The starting design is a 122-residue nanobody that rests all three CDR loops against a helical surface of an outer membrane protein from Capnocytophaga. All structures and binding effects described here are computed, and none has been measured in a laboratory.

Target sequence, possibly one domain of the protein: MNIKAFFLSLSLVATSSLWAQKATRIAYVDMNYILNNMEEYKVASEQLSQKVAQWEKEIEEKQAEIDTRKQKLEAEKPLLTPQTVKDREEEIQVLEQNLEDYKQKRFGAENGDYITQRWKLVQPIQDQVFNITQQIGKTKKFDYIFTSDDAASIYADEKNDITKIVLRLLKRKDNAEDRNKEISTLLKENLSFEFKDERQRKLEERQRAHQEALSKRQAERERIKQKQLENRQKREQERQQALEKKRQQKAAGAKSEK

Starting nanobody: QVQLVESGGGMVQPGGSLRLSCAASGFIFFVAYMSWVRRAPGKGPEWVSTIDPFFFLKYYADSVKGRFTISRDNAKNTLYLQMNSLKPEDTALYYCARASGISRNLPDFKYWGQGTQVTVSS

The two are predicted to dock like this:
């Protein structure tokens, strides 16, 4: 028996084991496609767009009134006392502040009505998508599931694009007969034609815990963002009530002074 | 006052790339559907691309699909168009516009810029 040939053979086996590490399994979800194919999203998005158009119209009308008062004051200024000019300028400043408060109420970046209502539109769909993708990740043994940016992707393997499966499960979950079924059952029914390689299950074990933790952290960060926006909604409602009370008190004071 | 100011045009050889920018002011940018429209010499306006304000859903004319990428930066109030694999037929004056929605009809665009010239020639 050749001892050198035995050790060379043992070395080759060891080298092969190091090179046989499990490949990372990545899935992609195209949220653009999902949202464009959900009628509930389309209807609610149109309603929000109509509210935005109305709010913008109201801002334009308030700004036009302010601009008219400024033009009138500028034309009359040579005929007015300095005190009357100052009084008119202060009145205009109040209207400008009221308009800015209205802009912040509707379009404030943190707690405005637009941001709040946009999240109410998207949150239920986003929660369902996250729940379904999490179950697909577990059932199909994906290490990562990403939302795809459509224009940045030059190539995506169709086997790893789960967008249509997610959309189909969203639509079945809304079906009256399917509303009472567990998501896991619906997944088995809809994924039975998917890949079933038992070898893949064994190959995924070593990387699964690490990479599933990464996906879990990404989902948790998005949940935290949603919760922060919901808390901002509550604070904005409280601020709006306080601001409306102050505006009513200020308007009553301004009316009595005039 | 609404202003849309395009930049980044120029001359480039076929197969080249350009990145257009549009600086927006005077309206609430982050709620707006934003579009690129182009006008080739001797032709009417052609819708190129639209990006929505919500999930940045992106829509393209068939003639530019796969070559052009629309994007936006709401913190900078800026719209972008990355143009790759440029062809002589892409030669046009490129306009930034605010749309009322996902529309390809010119009357649906509320505000327009002055345009930036893109010329693709050998």
């Amino acid at each position: 028996m050749n001892i050198k040939a035995f050790f060379l053979s043992l070395s080759l086996v060891a080298t092969s084991s190091l090179w046989a590490q499990k490949a990372t399994r990545i899935a992609y979800v195209d949220m653009n496609y999902i949202l464009n194919n959900m009628e509930e999203y389309k209807v609610a998005s149109e309603q929000l767009s109509q509210k935005v158009a109305q709010w913008e119209k109201e801002i334009e009308e308030k700004q036009a009134e302010i601009d008219t008062r400024k033009q009138k004051l500028e034309a009359e200024k040579p005929l007015l006392t300095p005190q009357t000019v100052k009084d008119r300028e202060e009145e205009i400043q109040v209207l400008e502040q009221n308009l800015e408060d209205y802009k912040q109420k509707r379009f404030g970046a943190e707690n405005g009505d637009y941001i709040t209502q946009r999240w109410k539109l998207v949150q239920p769909i986003q929660d369902q998508v996250f729940n379904i993708t999490q179950q697909i990740g577990k059932t199909k043994k994906f290490d990562y599931i990403f939302t795809s940016d459509d224009a940045a992707s030059i190539y995506a393997d169709e086997k790893n694009d789960i967008t249509k499966i997610v959309l189909r499960l969203l639509k079945r979950k809304d079906n009256a007969e399917d509303r009472n079924k567990e998501i896991s059952t619906l997944l088995k029914e809809n994924l039975s034609f998917e890949f079933k390689d038992e070898r893949q299950r064994k190959l995924e074990e070593r990387q699964r815990a690490h990479q599933e933790a990464l996906s879990k952290r990404q989902a948790e960060r998005e949940r935290i963002k949603q919760k922060q926006l919901e808390n901002r909604q509550k604070r904005e409602q409280e601020r709006q009530q306080a601001l409306e009370k102050k505006r009513q008190q200020k308007a009553a004071g301004a009316k009595s002074e005039k | 006052q609404v202003q849309l100011v395009e930049s980044g045009g120029g001359m480039v050889q076929p197969g080249g790339s350009l990145r257009l920018s549009c600086a927006a002011s005077g309206f609430i940018f982050f709620v707006a559907y934003m579009s690129w429209v182009r006008r080739a010499p001797g032709k009417g306006p052609e819708w190129v691309s639209t990006i929505d304000p919500f999930f940045f859903l992106k829509y393209y004319a068939d003639s530019v699909k796969g070559r052009f990428t629309i994007s936006r930066d709401n913190a900078k109030n800026t719209l972008y168009l990355q143009m790759n694999s440029l062809k002589p037929e892409d030669t046009a004056l490129y306009y930034c516009a605010r749309a009322s929605g996902i529309s390809r009809n010119l009357p649906d665009f509320k505000y327009w810029g002055q345009g930036t010239q893109v010329t693709v020639s050998s």

Numbering is sequential along each chain, not by an antibody scheme. In CDR1, Ile28, Phe30 and Val31 cover a patch formed by target Val52, Phe107 and Tyr114. In CDR2, Phe54, Phe55 and Leu57 add packing, and Tyr59 hydrogen-bonds to target Asn36. In CDR3, Arg98 and Lys110 form salt bridges with target Glu56 and Glu60, respectively. Each step edits the running best and is compared with it.

Step 1, p.Ile28Gly, is predicted to bind more weakly. Glycine removes the side chain that lies against target Phe107 and may also loosen CDR1. The variant cannot be placed reliably, and the edit is dropped.

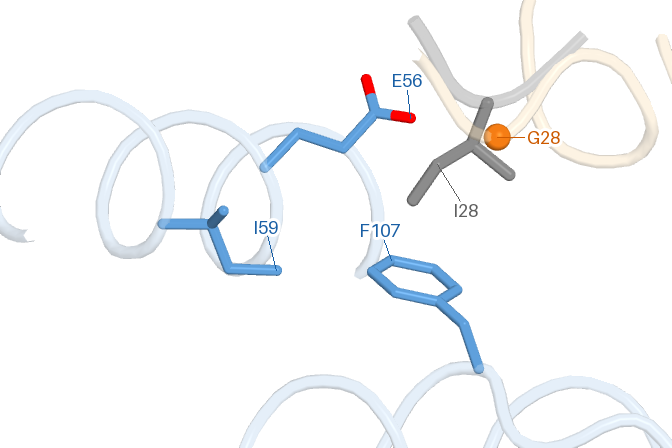
The edit p.Ile28Gly, with the old side chain in gray, the new residue in orange, and target Glu56, Ile59 and Phe107 in blue. In every panel, a dashed line is a polar contact in that particular model; the text follows the consensus of the predictions, so the two can differ.

In step 2, p.Ile28Phe + p.Pro53Gln makes the nanobody less likely to bind, by the model. It puts a larger side chain beside target Phe107 and replaces a rigid CDR2 proline that grazes target Tyr114 and Arg118. The pose is uncertain, and either edit could be responsible.

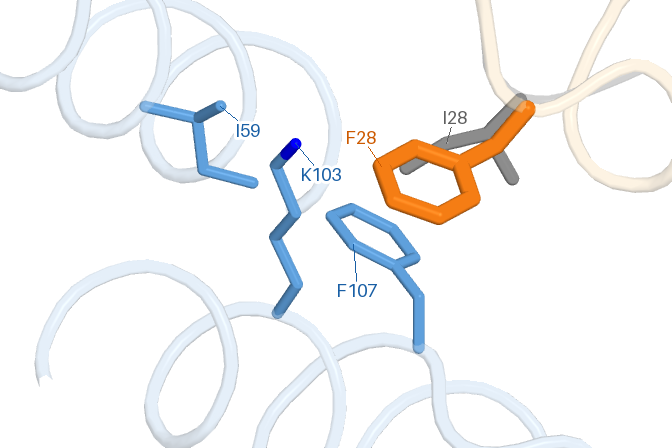
The edit p.Ile28Phe, laid onto the earlier pose near target Ile59, Lys103 and Phe107.

With p.Phe30His + p.Lys58Val, step 3 is predicted to bind more weakly. Binder Phe30 leans on target Phe107 and Tyr114, whereas Lys58 in CDR2 only brushes target Asn32 and Asp150. Polar histidine may suit the aromatic patch poorly, but its effect is not isolated.

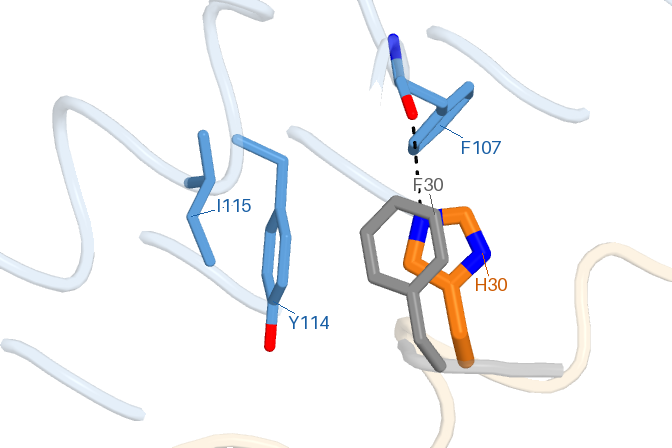
The edit p.Phe30His beside target Phe107, Tyr114 and Ile115.

Step 4 introduces p.Lys110Tyr and is less likely to bind, by the model. Neutral tyrosine cannot keep the salt bridge to target Glu60, a possible cause that no dependable pose confirms. The starting design remains the running best.

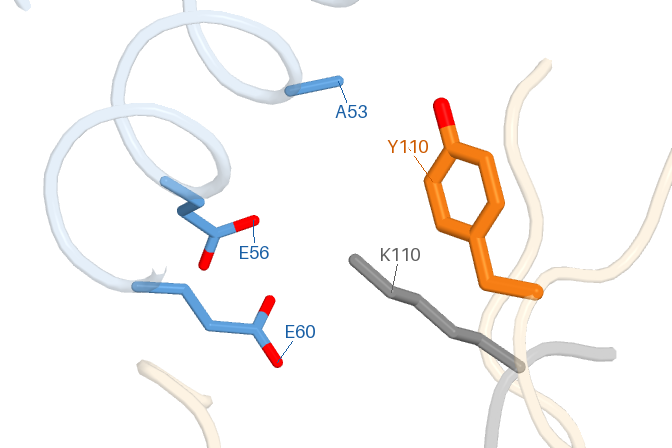
The edit p.Lys110Tyr with target Ala53, Glu56 and Glu60.

Step 5, p.Ile102Ser, is predicted to bind far more tightly and becomes the running best. Neither residue at this CDR3 position holds a steady target contact here, so direct contacts do not explain the gain. Elsewhere, binder Asp52 gains a hydrogen bond to target Tyr41 and the binder Phe54 backbone gains one to target Arg118, while binder Lys110 loses its bridge to target Glu60. A small polar residue may let the loops settle differently.

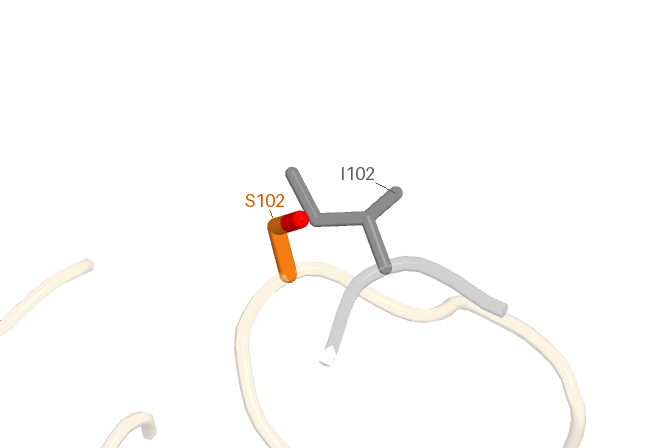
The edit p.Ile102Ser, with no target residue near enough to draw.

In step 6, p.Phe30Ser + p.Lys58Val leaves the design far less likely to bind, by the model. Serine gives up the aromatic packing against target Phe107 and Tyr114. Binder Lys58 by now makes a backbone hydrogen bond to target Asn32 and a salt bridge to target Asp149, and valine cannot supply the charge. Both losses may matter.

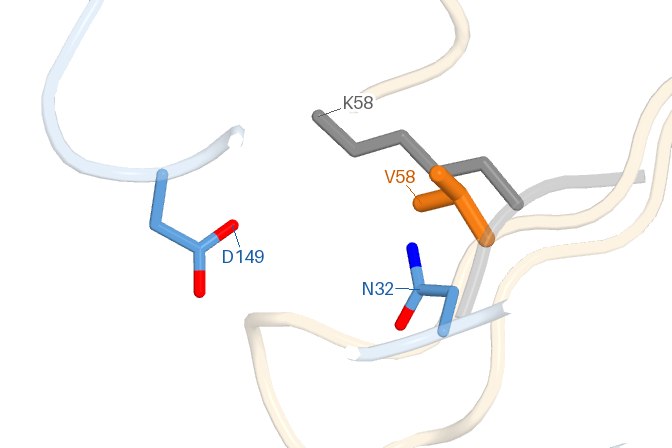
The edit p.Lys58Val near target Asn32 and Asp149.

Step 7 combines p.Phe54Ala + p.Lys58Thr and is predicted to bind far more weakly. Alanine removes a ring nestled among target Ser45, Leu48, Tyr114, Arg118 and Leu121, while threonine forfeits the bridge to target Asp149. The variant has no reliable placement, and the two effects cannot be separated.

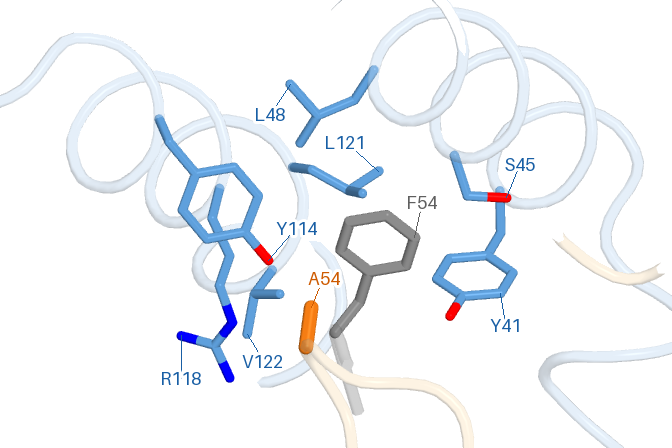
The edit p.Phe54Ala, laid onto the earlier pose among target residues including Leu48, Tyr114, Arg118 and Leu121.

With p.Leu57Tyr + p.Tyr59His, step 8 is much less likely to bind, by the model. Binder Leu57 fits against target Asn32, Leu35 and Tyr41, where tyrosine may be too bulky. The shorter histidine at position 59 may also miss the hydrogen bond to target Asn36.

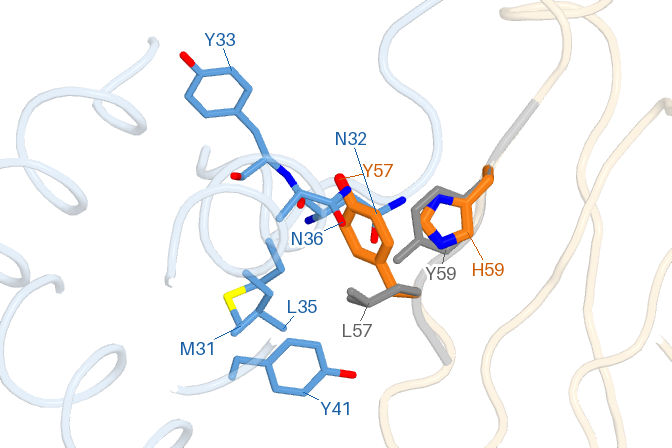
The edits p.Leu57Tyr + p.Tyr59His, laid onto the earlier pose by target Asn32, Leu35, Asn36 and Tyr41.

Step 9, p.Pro53Asp, is predicted to bind much more weakly. The backbone of binder Pro53 hydrogen-bonds to target Arg118. Although aspartate could in principle pair with that arginine, the result suggests that proline's hold on the loop shape matters more.

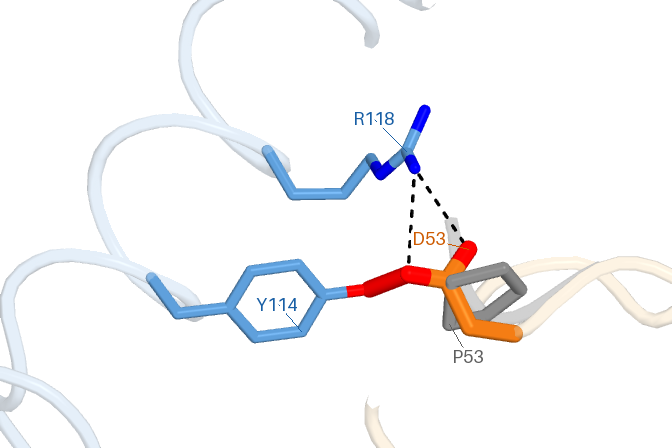
The edit p.Pro53Asp beside target Tyr114 and Arg118.

Step 10 combines p.Tyr33Trp + p.Phe55Gly + p.Phe56Ile and is predicted to bind more tightly. In CDR1, Tyr33 only skims target Ser49, whereas the broader tryptophan lies across target Ser45, Glu46 and Ser49. In CDR2, Gly55 gives up the phenylalanine's packing against target Leu35, Tyr41, Val122, Ile125 and Gln126. Position 56, previously without a steady partner, now meets target Asn32, Leu35 and Tyr41, so isoleucine appears to take over part of that hydrophobic role.

The pose also shifts. Binder Leu57 gains target Asn36 and Lys42, binder Phe54 trades target Ser45 and Leu48 for Ile115, and binder Asp52 loses its bond to target Tyr41. No single edit can be credited, and all three pass into the running best.

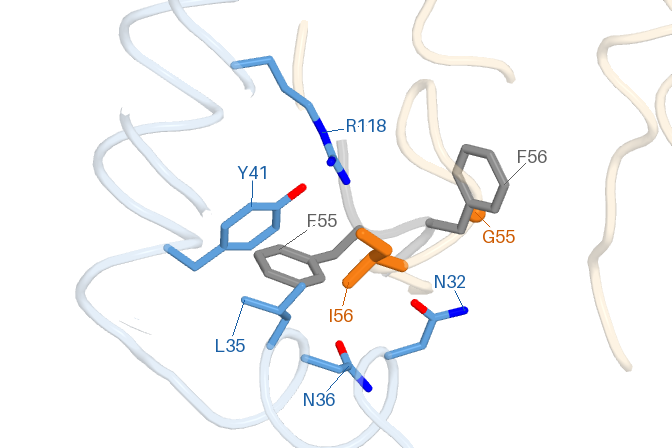
The edits p.Phe55Gly + p.Phe56Ile, with the old binder laid onto the new pose near target Asn32, Leu35 and Tyr41.

In step 11, p.Pro53Gly + p.Leu57Phe + p.Arg98Tyr makes the design far less likely to bind, by the model. Glycine frees the backbone near target Tyr114, phenylalanine may crowd the leucine's site against target Asn36, Tyr41 and Lys42, and tyrosine cannot form the salt bridge to target Glu56. Any of these could contribute.

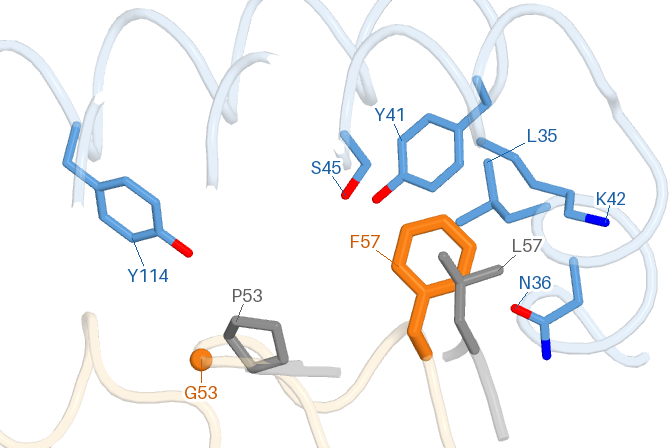
The edits p.Pro53Gly + p.Leu57Phe with target Asn36, Tyr41, Lys42 and Tyr114.

Step 12, p.Phe54Gln + p.Leu57Asp + p.Gly101Leu, is predicted to bind far more weakly. Two hydrophobic binder residues turn polar: position 54 against target Tyr114, Ile115 and Arg118, and position 57 against target Asn36, Tyr41 and Lys42. Leucine also adds bulk where CDR3 passes target Glu46 and Ser49. The cause remains unresolved.

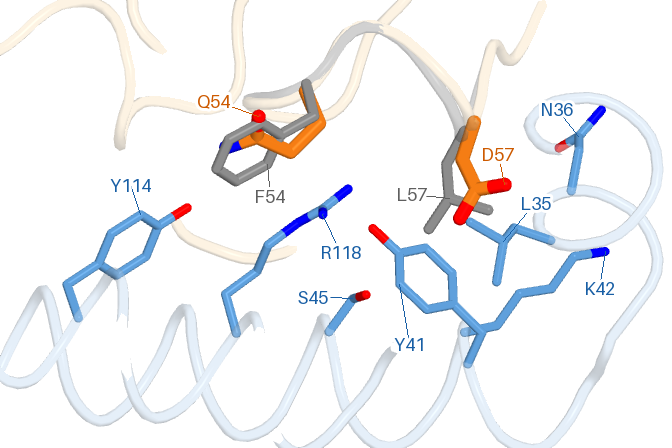
The edits p.Phe54Gln + p.Leu57Asp, laid onto the earlier pose near target Tyr41, Lys42, Tyr114 and Arg118.

With p.Ala32Tyr, step 13 is much less likely to bind, by the model. Binder Ala32 has no lasting target contact to lose. A large ring here may instead disturb its CDR1 neighbors Val31 and Trp33, which both meet the target.

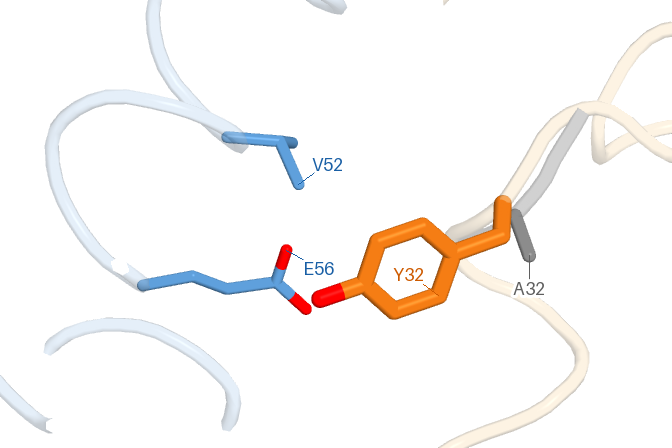
The edit p.Ala32Tyr, laid onto the earlier pose beside target Val52 and Glu56.

Step 14 introduces p.Val31Ile + p.Tyr59Leu + p.Gly101Tyr and is predicted to bind far more weakly. Binder Val31 sits among target Val52, Phe107 and Tyr114, and binder Gly101 grazes target Glu46 and Ser49, so enlarging either may cause crowding. Binder Tyr59 now only brushes target Lys42, though its replacement could also contribute.

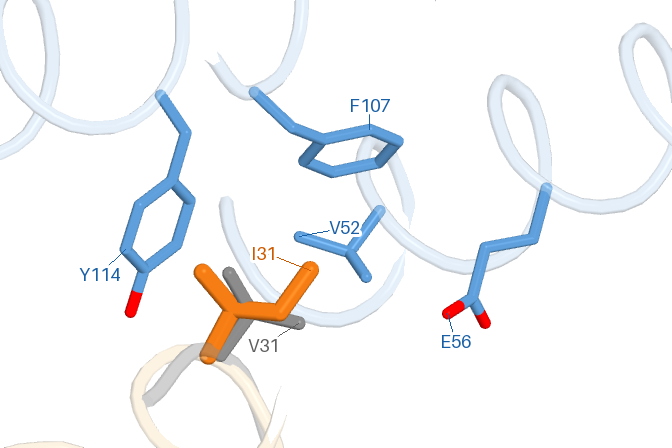
The edit p.Val31Ile, laid onto the earlier pose among target Val52, Glu56, Phe107 and Tyr114.

In step 15, p.Ile28Tyr + p.Phe54Ala makes the design more likely to bind, by the model, and both edits are kept. Binder Tyr28 preserves the contact with target Phe107, now between two aromatic residues. Binder Ala54 sheds the ring's packing and only lightly meets target Tyr41 and Arg118, while binder Asp52 regains its hydrogen bond to target Tyr41. The contrast with step 7 may reflect the different partner edit or the rearranged CDR2, and neither edit is tested alone.

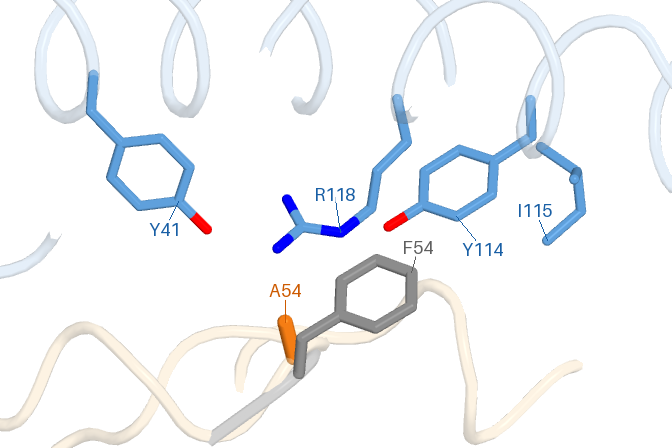
The edit p.Phe54Ala with target Tyr41, Tyr114, Ile115 and Arg118.

Step 16, p.Ala54Arg, is predicted to bind far more weakly and is dropped. It places a long, positive side chain near target Tyr41 and Arg118. Crowding or repulsion between the arginines is plausible, although no trustworthy pose shows either.

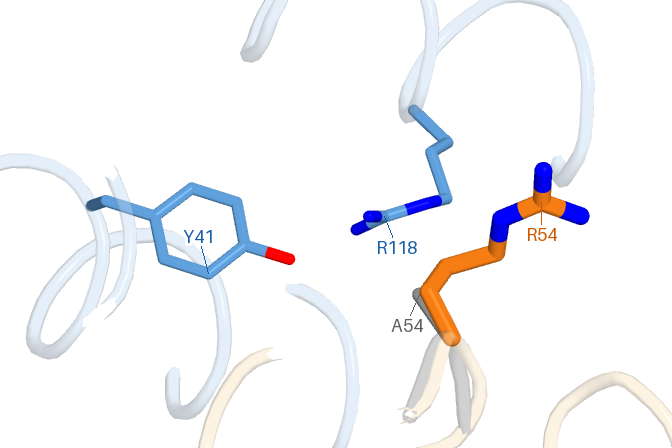
The edit p.Ala54Arg, laid onto the earlier pose beside target Tyr41 and Arg118.

The overall best is the design from step 15, carrying p.Ile28Tyr + p.Tyr33Trp + p.Phe54Ala + p.Phe55Gly + p.Phe56Ile + p.Ile102Ser. It is predicted to bind far more tightly than the starting design, with a confidently modelled interface.

Final nanobody: QVQLVESGGGMVQPGGSLRLSCAASGFYFFVAWMSWVRRAPGKGPEWVSTIDPAGILKYYADSVKGRFTISRDNAKNTLYLQMNSLKPEDTALYYCARASGSSRNLPDFKYWGQGTQVTVSS

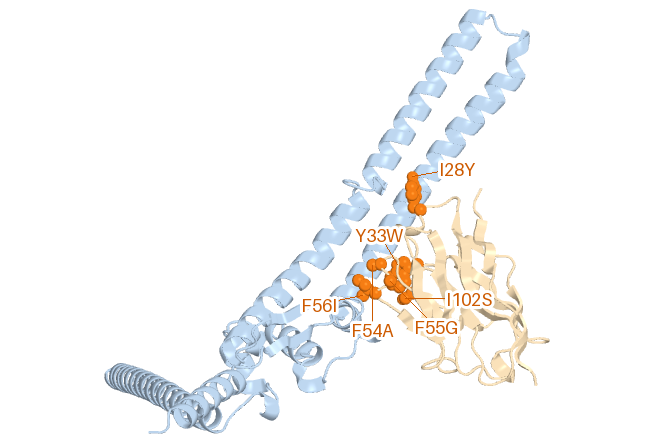
The whole final complex, with the target in pale blue, the binder in pale orange and the side chains that differ from the start as orange spheres.

For this target, the predictions favor two hydrophobic contact areas supported by polar bonds. In CDR1, aromatic Tyr28 and Phe30 and compact Val31 gather around target Phe107 and together reach target Val52, Tyr114 and Ile115, while the broad ring of binder Trp33 covers target Ser45, Glu46 and Ser49. In CDR2, aliphatic Ile56 and Leu57 cover target Leu35, Asn36, Tyr41 and Lys42, and binder Asp52 hydrogen-bonds to target Tyr41. In CDR3, the favored residues are positive Arg98 and Lys110, facing target Glu56 and Glu60, and small, polar Ser102, which hydrogen-bonds to target Glu46 in the final model.

Single edits argue against glycine at binder position 28, tyrosine at 32 or 110, aspartate at 53 and arginine at 54. With less certainty, because the edits come in combination, the predictions also disfavor polar residues at 30, aromatic or acidic residues at 57, loss of the lysine at 58 and added bulk at 101.